# A minibinder for a helical surface of a Bacteroidota response regulator

The target, a response regulator from Bacteroidota, offers a site where greasy and charged side chains lie close together. A binder has to cover the exposed hydrocarbon of a helix and a nearby loop while accommodating the lysines and acids around them, which are costly to separate from water.

Target sequence: MNYKRVLVIDDAKIDRYMAEKIMKKYDFTDTVVMVESAMDGLELLEACLENPGSLPELIFLDINMPQMSGFDFLDEYARFPEHIKKKCIIIMLSSSIHPEDKYRAMESPYVYKFLSKPLNADKLQEVSQII

Starting binder, 68 residues: SDAGLTPRERFRRRIRREIAALFALVFGVPFAEGGEPLFTEADLAEIEAAVDDYTERNPEELAEFMQQ

Backbone model:
Amino acid sequence: MNYKRVLVIDDAKIDRYMAEKIMKKYDFTDTVVMVESAMDGLELLEACLENPGSLPELIFLDINMPQMSGFDFLDEYARFPEHIKKKCIIIMLSSSIHPEDKYRAMESPYVYKFLSKPLNADKLQEVSQII
Amino acid sequence: SDAGLTPRERFRRRIRREIAALFALVFGVPFAEGGEPLFTEADLAEIEAAVDDYTERNPEELAEFMQQ
Repeated sequence: MNYKRVLVIDDAKIDRYMAEKIMKKYDFTDTVVMVESAMDGLELLEACLENPGSLPELIFLDINMPQMSGFDFLDEYARFPEHIKKKCIIIMLSSSIHPEDKYRAMESPYVYKFLSKPLNADKLQEVSQII
Repeated sequence: SDAGLTPRERFRRRIRREIAALFALVFGVPFAEGGEPLFTEADLAEIEAAVDDYTERNPEELAEFMQQ
């Protein structure tokens, strides 16, 4: 079973490109939306408040982004209505596994998993079993 | 070699290197003992297609590359 809508928040164009390619190869989701900043991700979710059917089921959230990090995104996300936060599953991504970043990510009540980049078939399979 | 390559050819070679490295990790391509990916002929064809697609989708990156 695949997701209907996935959001990827990552400032790296080539990482977004490769994530799209592997998600399409394995039919991971019907629709993937790629944004290049945490602010764009927040704006997308705000636009979905009036149309819950457009909410992503899953959000891949990069940690290291200029101006607004993935952790900053989580701080703003916490202020969203509960019906948004109940519908979206957040997976944090990092270029490398740092224990401090992993512990900080997993302290958030919104983060389901912490994974390293790049996404691959095994990592997508881990995430596809959530629902 | 890099000698005699146009700026566009140098840019494409850089993108190919980045895509090939990510392709190997993303799609689980085995690595030789010397650390080089063991691409099949099909893998190389997919990589070339991805380089074409990426550069077509992101024409501004060539312009940025040439400004550096």

All structures and outcomes here are computed, with effects on binding inferred from modelled complexes and none measured.

At the start, the binder's first helix lays Ile19, Leu22, Leu25, Val26 and Phe27 across a patch formed by target Ile14, Met18, Ile22, Pro118 and Lys25. Its second helix surrounds target Tyr17 with Ala50, Asp53, Tyr54 and Arg57, and its third pairs Glu60 and Glu61 with target Lys13. Each design is made from the baseline, the best sequence so far, and compared with it.

## Design 1: Tyr54 to Leu

Replacing Tyr54 with Leu severely compromises predicted affinity. In the binder's second helix, the tyrosine rests against target Lys13, Ile14 and Tyr17, whereas the leucine variant cannot be placed reliably. Leucine keeps the hydrophobicity but gives up the flat ring and hydroxyl, so shape and reach probably matter here. The baseline stays.

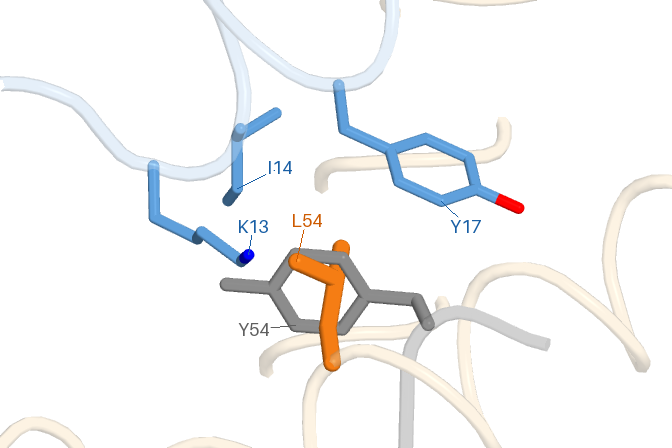
Binder Tyr54 to Leu, with the old side chain in gray, the new one in orange, and target Lys13, Ile14 and Tyr17 in blue. Only one of the repeated predictions is pictured each time, with dashes for its possible hydrogen bonds; the discussion ignores those that don't recur across predictions.

## Design 2: Ile19 to Asp

As a variant of the baseline, Ile19 to Asp is expected to be a far weaker binder. The first-helix isoleucine touches target Ile14, and with aspartate the binding arrangement becomes uncertain. A carboxylate is plausibly hard to bury in these nonpolar surroundings, and it may also weaken the helix. Ile19 is retained.

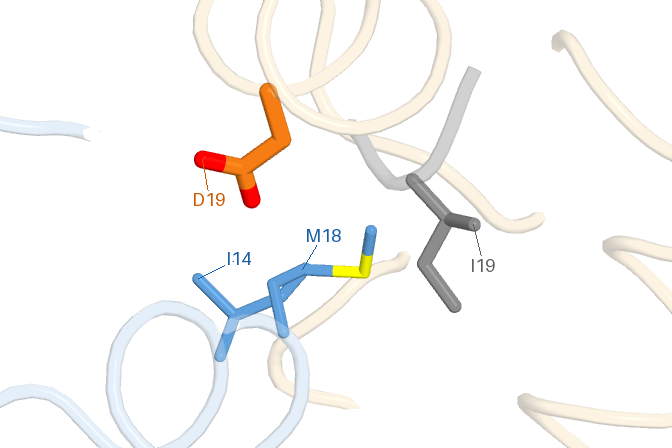
Ile19 to Asp, overlaid on the earlier design's pose, near target Ile14 and Met18.

## Design 3: Leu22 to Met and Tyr54 to Leu

The variant with Leu22 to Met and Tyr54 to Leu engages the target much less strongly than the baseline in the model. Binder Leu22 normally covers target Ile14 and Met18, but no dependable complex emerges. Leu54 alone already causes a large loss, so this says little about methionine. Neither replacement is kept.

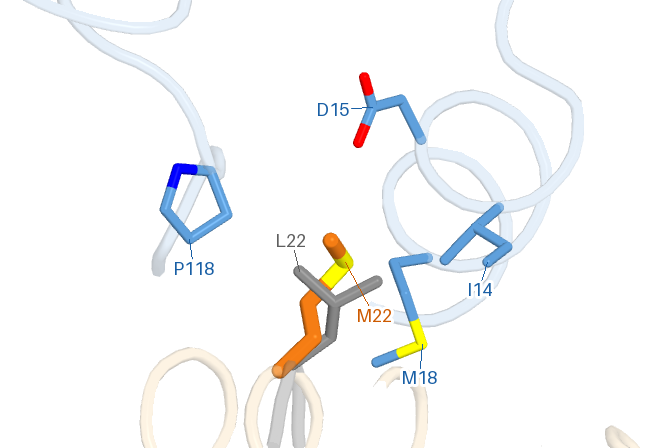
Leu22 to Met beside target Ile14, Asp15, Met18 and Pro118.

## Design 4: Leu22 to Val

Replacing Leu22 with Val leaves predicted affinity about the same. The shorter side chain keeps target Met18 and trades Ile14 for Pro118. Meanwhile, binder Val26 loses target Met18, and binder Phe27 loses target Ile22. The patch seems able to settle around a smaller aliphatic group, but without a gain the baseline keeps leucine.

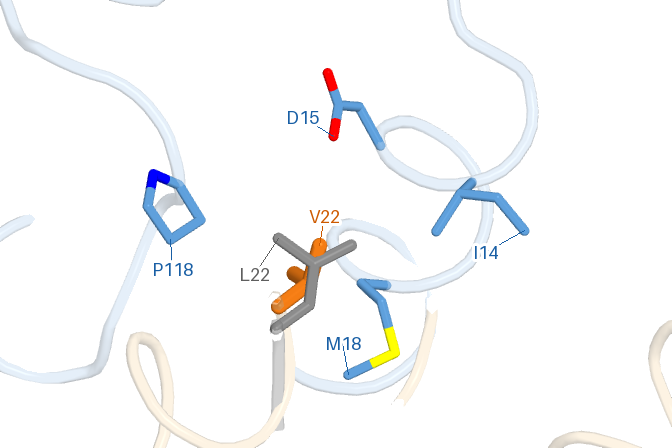
Leu22 to Val among target Ile14, Asp15, Met18 and Pro118.

## Design 5: Arg57 to Glu

Arg57 to Glu is predicted to make a far weaker binder than the baseline. The second-helix arginine lies against target Tyr17 and forms a salt bridge with target Glu20, although it is also close to the positive target Lys24. Glutamate holds no lasting contact, and binder Asp53 loses its hydrogen bond to Tyr17. Those losses apparently outweigh any relief near the lysine, and Arg57 stays.

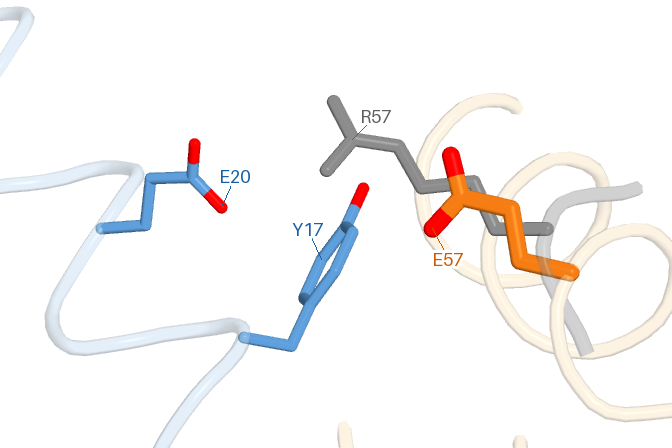
Arg57 to Glu near target Tyr17 and Glu20.

## Design 6: Glu60 to Tyr

The Glu60 to Tyr variant is modelled as engaging the target much less strongly than the baseline. The third-helix glutamate pairs with target Lys13, while the neutral ring finds no stable partner. Binder Glu61 also stops resting against Lys13, and binder Ile19 leaves target Ile14. The salt bridge may help seat this end of the interface. The replacement is dropped.

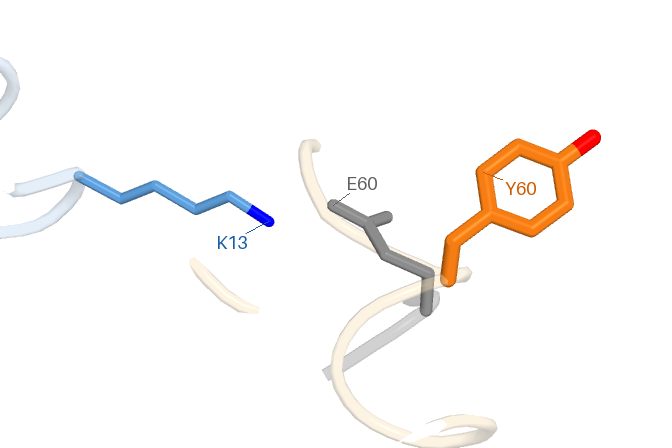
Glu60 to Tyr near target Lys13.

## Design 7: Glu18 to Ala

Replacing Glu18 with Ala sharply reduces predicted affinity. This first-helix glutamate only grazes target Ile14, yet the alanine variant has no reliable placement. So slight a contact does not explain the loss. The baseline is unchanged.

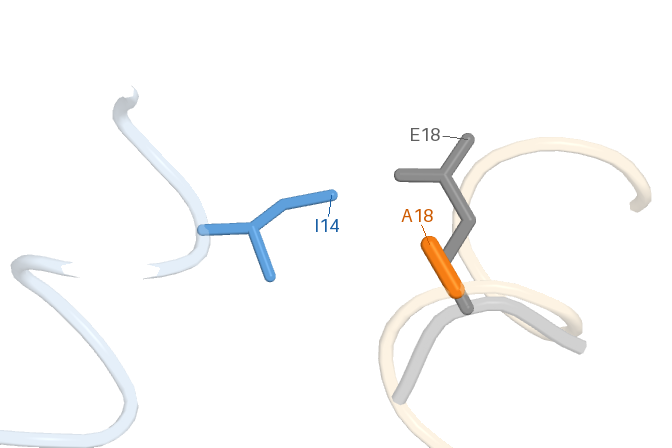
Glu18 to Ala beside target Ile14.

## Design 8: Glu18 to His and Leu22 to Met

Together, Glu18 to His and Leu22 to Met give a far weaker predicted binder than the baseline. Binder His18 makes fuller contact with target Ile14, and binder Met22 keeps target Ile14 and Met18 while reaching Asp15. These added contacts do not account for the result, and the cost cannot be assigned to either replacement. Both are dropped.

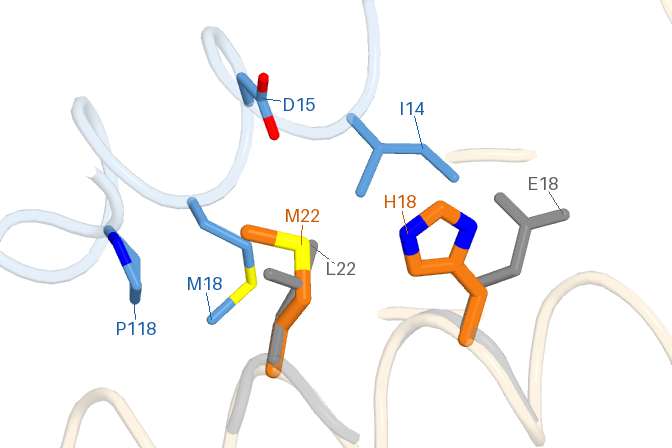
Leu22 to Met and Glu18 to His, with target Ile14, Asp15, Met18 and Pro118.

## Design 9: Glu18 to Gln and Ile19 to His

The variant with Glu18 to Gln and Ile19 to His is computed to engage the target much less strongly than the baseline. Both original residues border target Ile14, and the new complex is too uncertain to read. Losing the charge at binder position 18 or the aliphatic group at 19 could be responsible. The baseline stands.

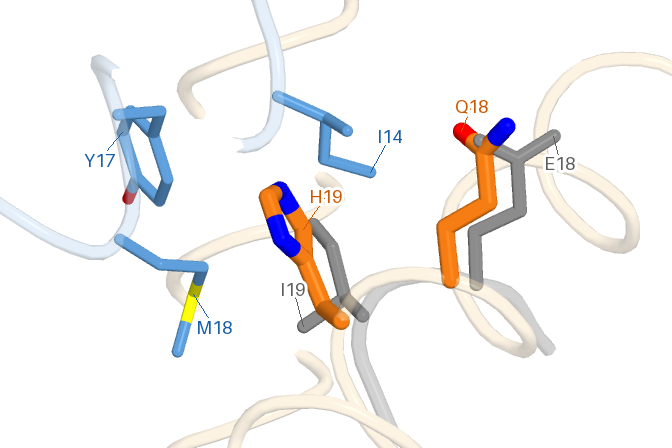
Glu18 to Gln and Ile19 to His, overlaid on the earlier design's pose, near target Ile14, Tyr17 and Met18.

## Design 10: Phe23 to Tyr and Phe27 to Leu

Replacing Phe23 with Tyr and Phe27 with Leu lowers predicted affinity. Binder Tyr23 settles against target Met18, which the phenylalanine only brushes, but binder Leu27 gives up the old ring's contacts with target Ile22 and Lys25. Binder Leu22 gains target Pro118, while binder Val26 loses Met18. Shorter reach at position 27 is a plausible cause, though untested alone. Both phenylalanines stay.

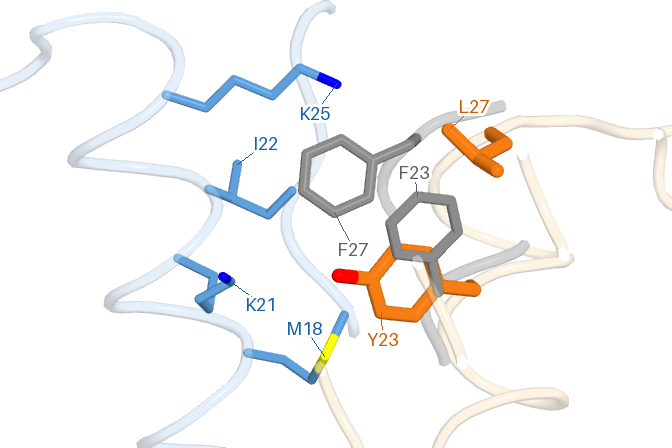
Phe27 to Leu and Phe23 to Tyr, with target Met18, Lys21, Ile22 and Lys25.

## Design 11: Tyr54 to His

As a variant of the baseline, Tyr54 to His is a far weaker predicted binder. The tyrosine's seat against target Lys13, Ile14 and Tyr17 gives way to an unresolved arrangement. Histidine is aromatic but smaller and more polar. Taken with leucine, this suggests that neither a ring nor hydrophobicity is enough by itself. Tyr54 remains.

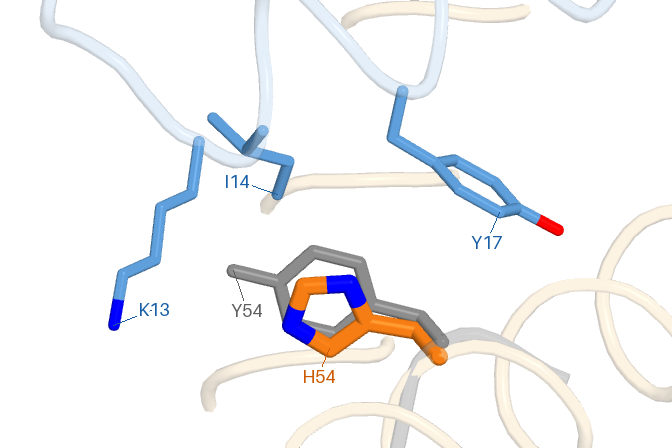
Tyr54 to His, overlaid on the earlier design's pose, with target Lys13, Ile14 and Tyr17.

## Design 12: Leu22 to Tyr and Glu60 to Asp

The variant with Leu22 to Tyr and Glu60 to Asp is expected to engage the target less strongly than the baseline. Binder Tyr22 keeps leucine's contacts, adds target Pro118 and hydrogen bonds to target Asp15, while binder Glu46 gains a salt bridge to target Lys25. However, the shorter Asp60 misses target Lys13, and binder Val26 and Phe27 lose target Met18 and Ile22, respectively. The losses seem to dominate, with neither replacement isolated and neither kept.

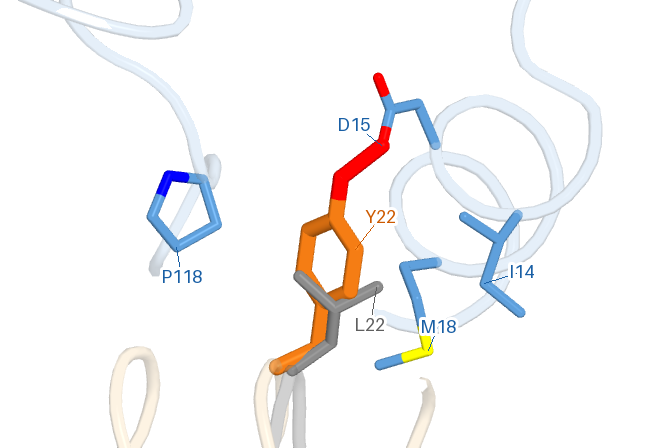
Leu22 to Tyr with target Ile14, Asp15, Met18 and Pro118.

## Design 13: Val26 to Arg

Replacing Val26 with Arg greatly compromises predicted affinity. The first-helix valine nestles among target Met18, Ile22 and Pro118, and with arginine no trustworthy complex forms in the model. A long, charged side chain probably fits this nonpolar hollow poorly in both size and chemistry. Val26 is retained.

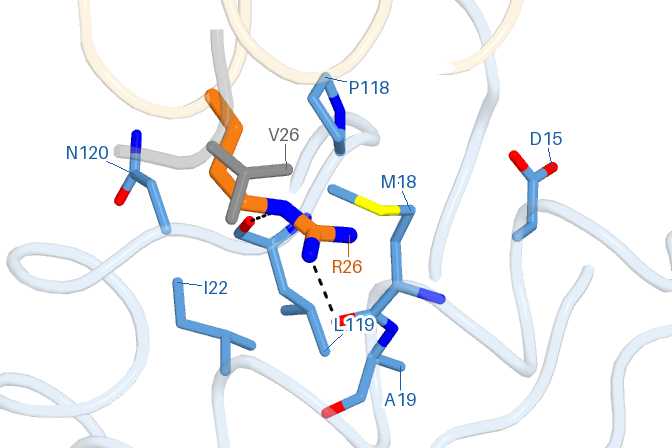
Val26 to Arg, with target residues including Met18, Ile22, Pro118 and Leu119.

## Design 14: Leu22 to Trp and Tyr54 to Trp

Combining Leu22 to Trp with Tyr54 to Trp yields a far weaker predicted binder than the baseline. Both original side chains touch target Ile14, and the variant's position is uncertain. The bulky indoles may crowd this shared area, though either could be responsible alone. Neither is carried forward.

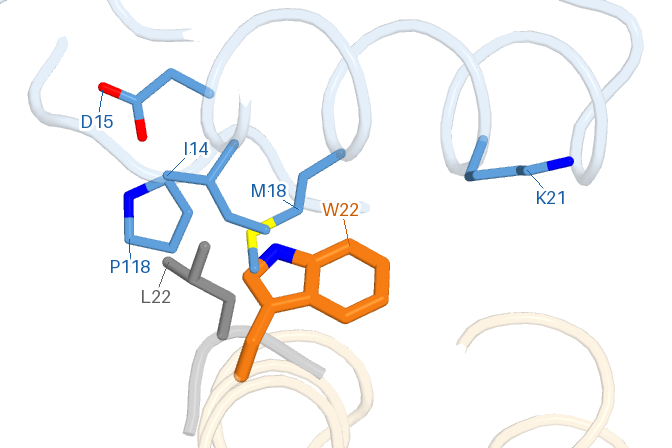
Leu22 to Trp near target Ile14, Asp15, Met18, Lys21 and Pro118.

## Design 15: Val26 to Ile and Tyr54 to Lys

With Val26 to Ile and Tyr54 to Lys, the binder's modelled engagement is much weaker than the baseline's, and its contacts cannot be read reliably. Binder Lys54 removes the ring and would put a positive charge near target Lys13. Given the other results at 54, that could suffice, leaving the modest enlargement at 26 unjudged. The baseline holds.

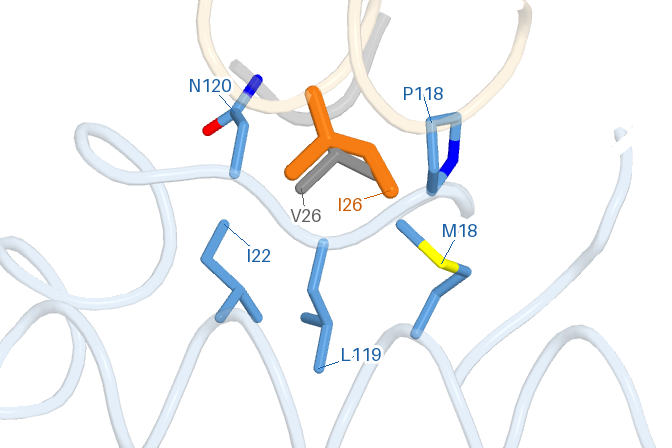
Val26 to Ile, with target residues including Met18, Ile22 and Pro118.

## Design 16: Leu22 to Asp and Asp53 to Met

Replacing Leu22 with Asp and Asp53 with Met cuts predicted affinity steeply, leaving no well-defined complex. Binder Asp22 would bring charge against target Ile14 and Met18, while binder Met53 cannot reproduce the carboxylate's hydrogen bond to target Tyr17. Either could be costly, and both are discarded.

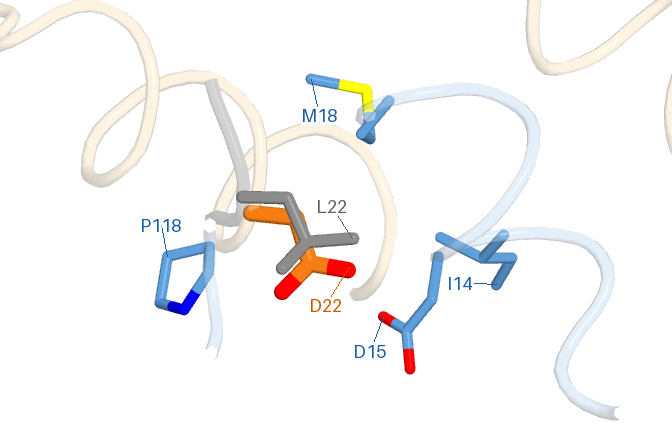
Leu22 to Asp among target Ile14, Asp15, Met18 and Pro118.

## Design 17: Phe11 to Tyr and Ala50 to Phe

As a variant of the baseline, Phe11 to Tyr with Ala50 to Phe is a far stronger predicted binder. Binder position 11 has no lasting target contact in either form. In the second helix, Phe50 keeps alanine's backbone hydrogen bond and contact with target Tyr17, and extends to target Met18 and Lys21. Binder Leu22 also gains target Pro118, although binder Arg57 now approaches the like charge of Lys21.

The new ring probably fills space that alanine leaves open, covering the methionine and the lysine's hydrocarbon stem, but no design separates its effect from that of Tyr11. Both replacements enter the new baseline.

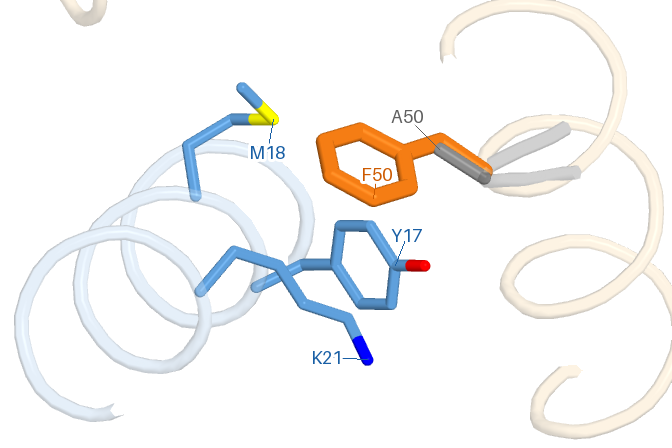
Ala50 to Phe with target Tyr17, Met18 and Lys21.

## Design 18: Ala32 to Asp

The Ala32 to Asp variant is predicted to engage the target about as strongly as the new baseline. Neither side chain in this binder loop holds a target contact, so the added charge can probably stay in water. Ala32 is kept.

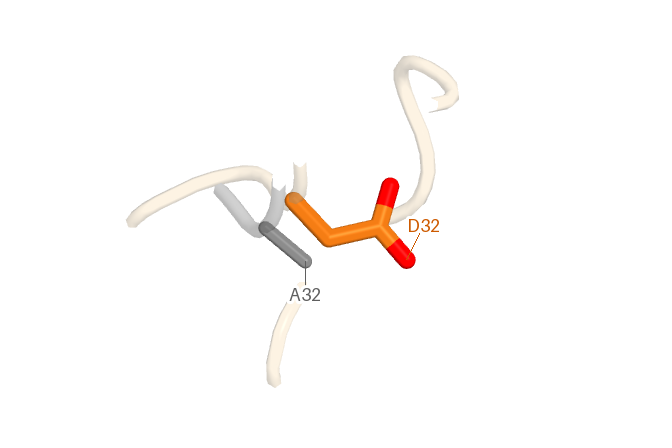
Ala32 to Asp, with no target residue close enough to be drawn.

## Design 19: Ala24 to Pro

Replacing Ala24 with Pro boosts predicted affinity. Neither residue maintains contact with the target, but the surrounding first helix changes its fit. Binder Ile15 meets target Ile14 as binder Ile19 and Leu22 leave it, and binder Phe23 settles against target Met18. Proline lacks a backbone amide hydrogen and often bends helices, so the benefit may come from repositioning its neighbors. Pro24 joins the baseline.

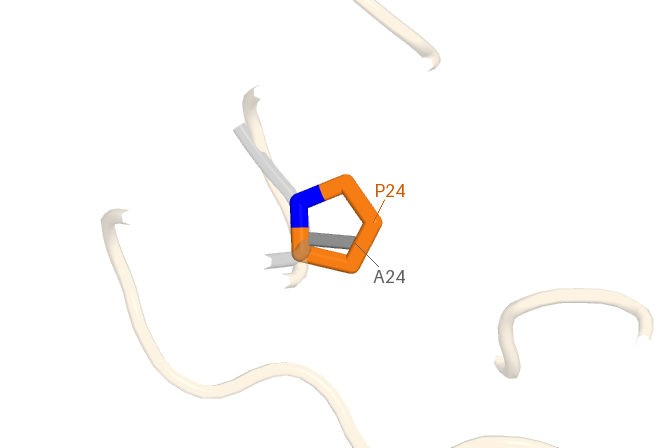
Ala24 to Pro, with no target residue near enough to appear.

## What this target wants from a binder

The best design carries Tyr11, Pro24 and Phe50. It has a confidently modelled interface and is predicted to bind far better than the start.

Final binder: SDAGLTPRERYRRRIRREIAALFPLVFGVPFAEGGEPLFTEADLAEIEAFVDDYTERNPEELAEFMQQ

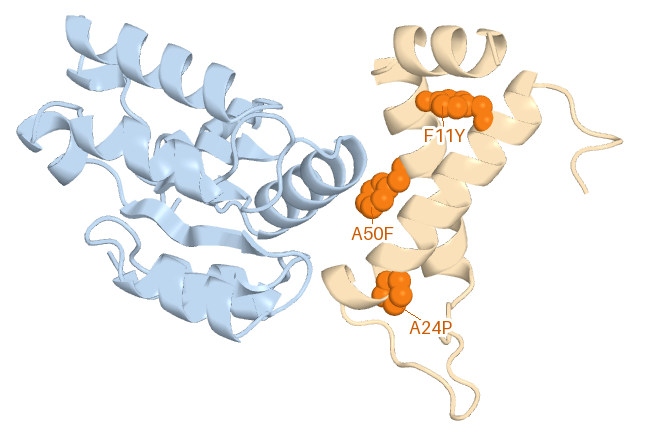
The final complex, with the target in pale blue, the binder in pale orange and the side chains that differ from the start as orange spheres.

The predictions favor nonpolar cover over target Ile14, Met18, Ile22 and Pro118. The binder supplies it with aliphatic residues at 15, 22, 25 and 26 and phenylalanines at 23 and 27. Position 22 accepts leucine or valine, and proline at 24 appears to improve the fit indirectly.

Around target Tyr17, the models favor a large nonpolar ring at binder position 50, seen only together with Tyr11, and tyrosine itself at 54. The final design also keeps complementary charges at the rim: binder Asp53 hydrogen bonds to Tyr17 and pairs with target Lys21, binder Arg57 pairs with target Glu20, and binder Glu61 pairs with target Lys13. Binder Glu18 and Glu60 are best retained, since every design altering them fares worse, although Glu60 holds no lasting contact in the final complex.

The predictions argue against charge at binder positions 19 and 26, charge reversal at 57 and the tested substitutes for Tyr54. They favor extending nonpolar cover toward target Met18 and Lys21 while preserving the polar pairings around it.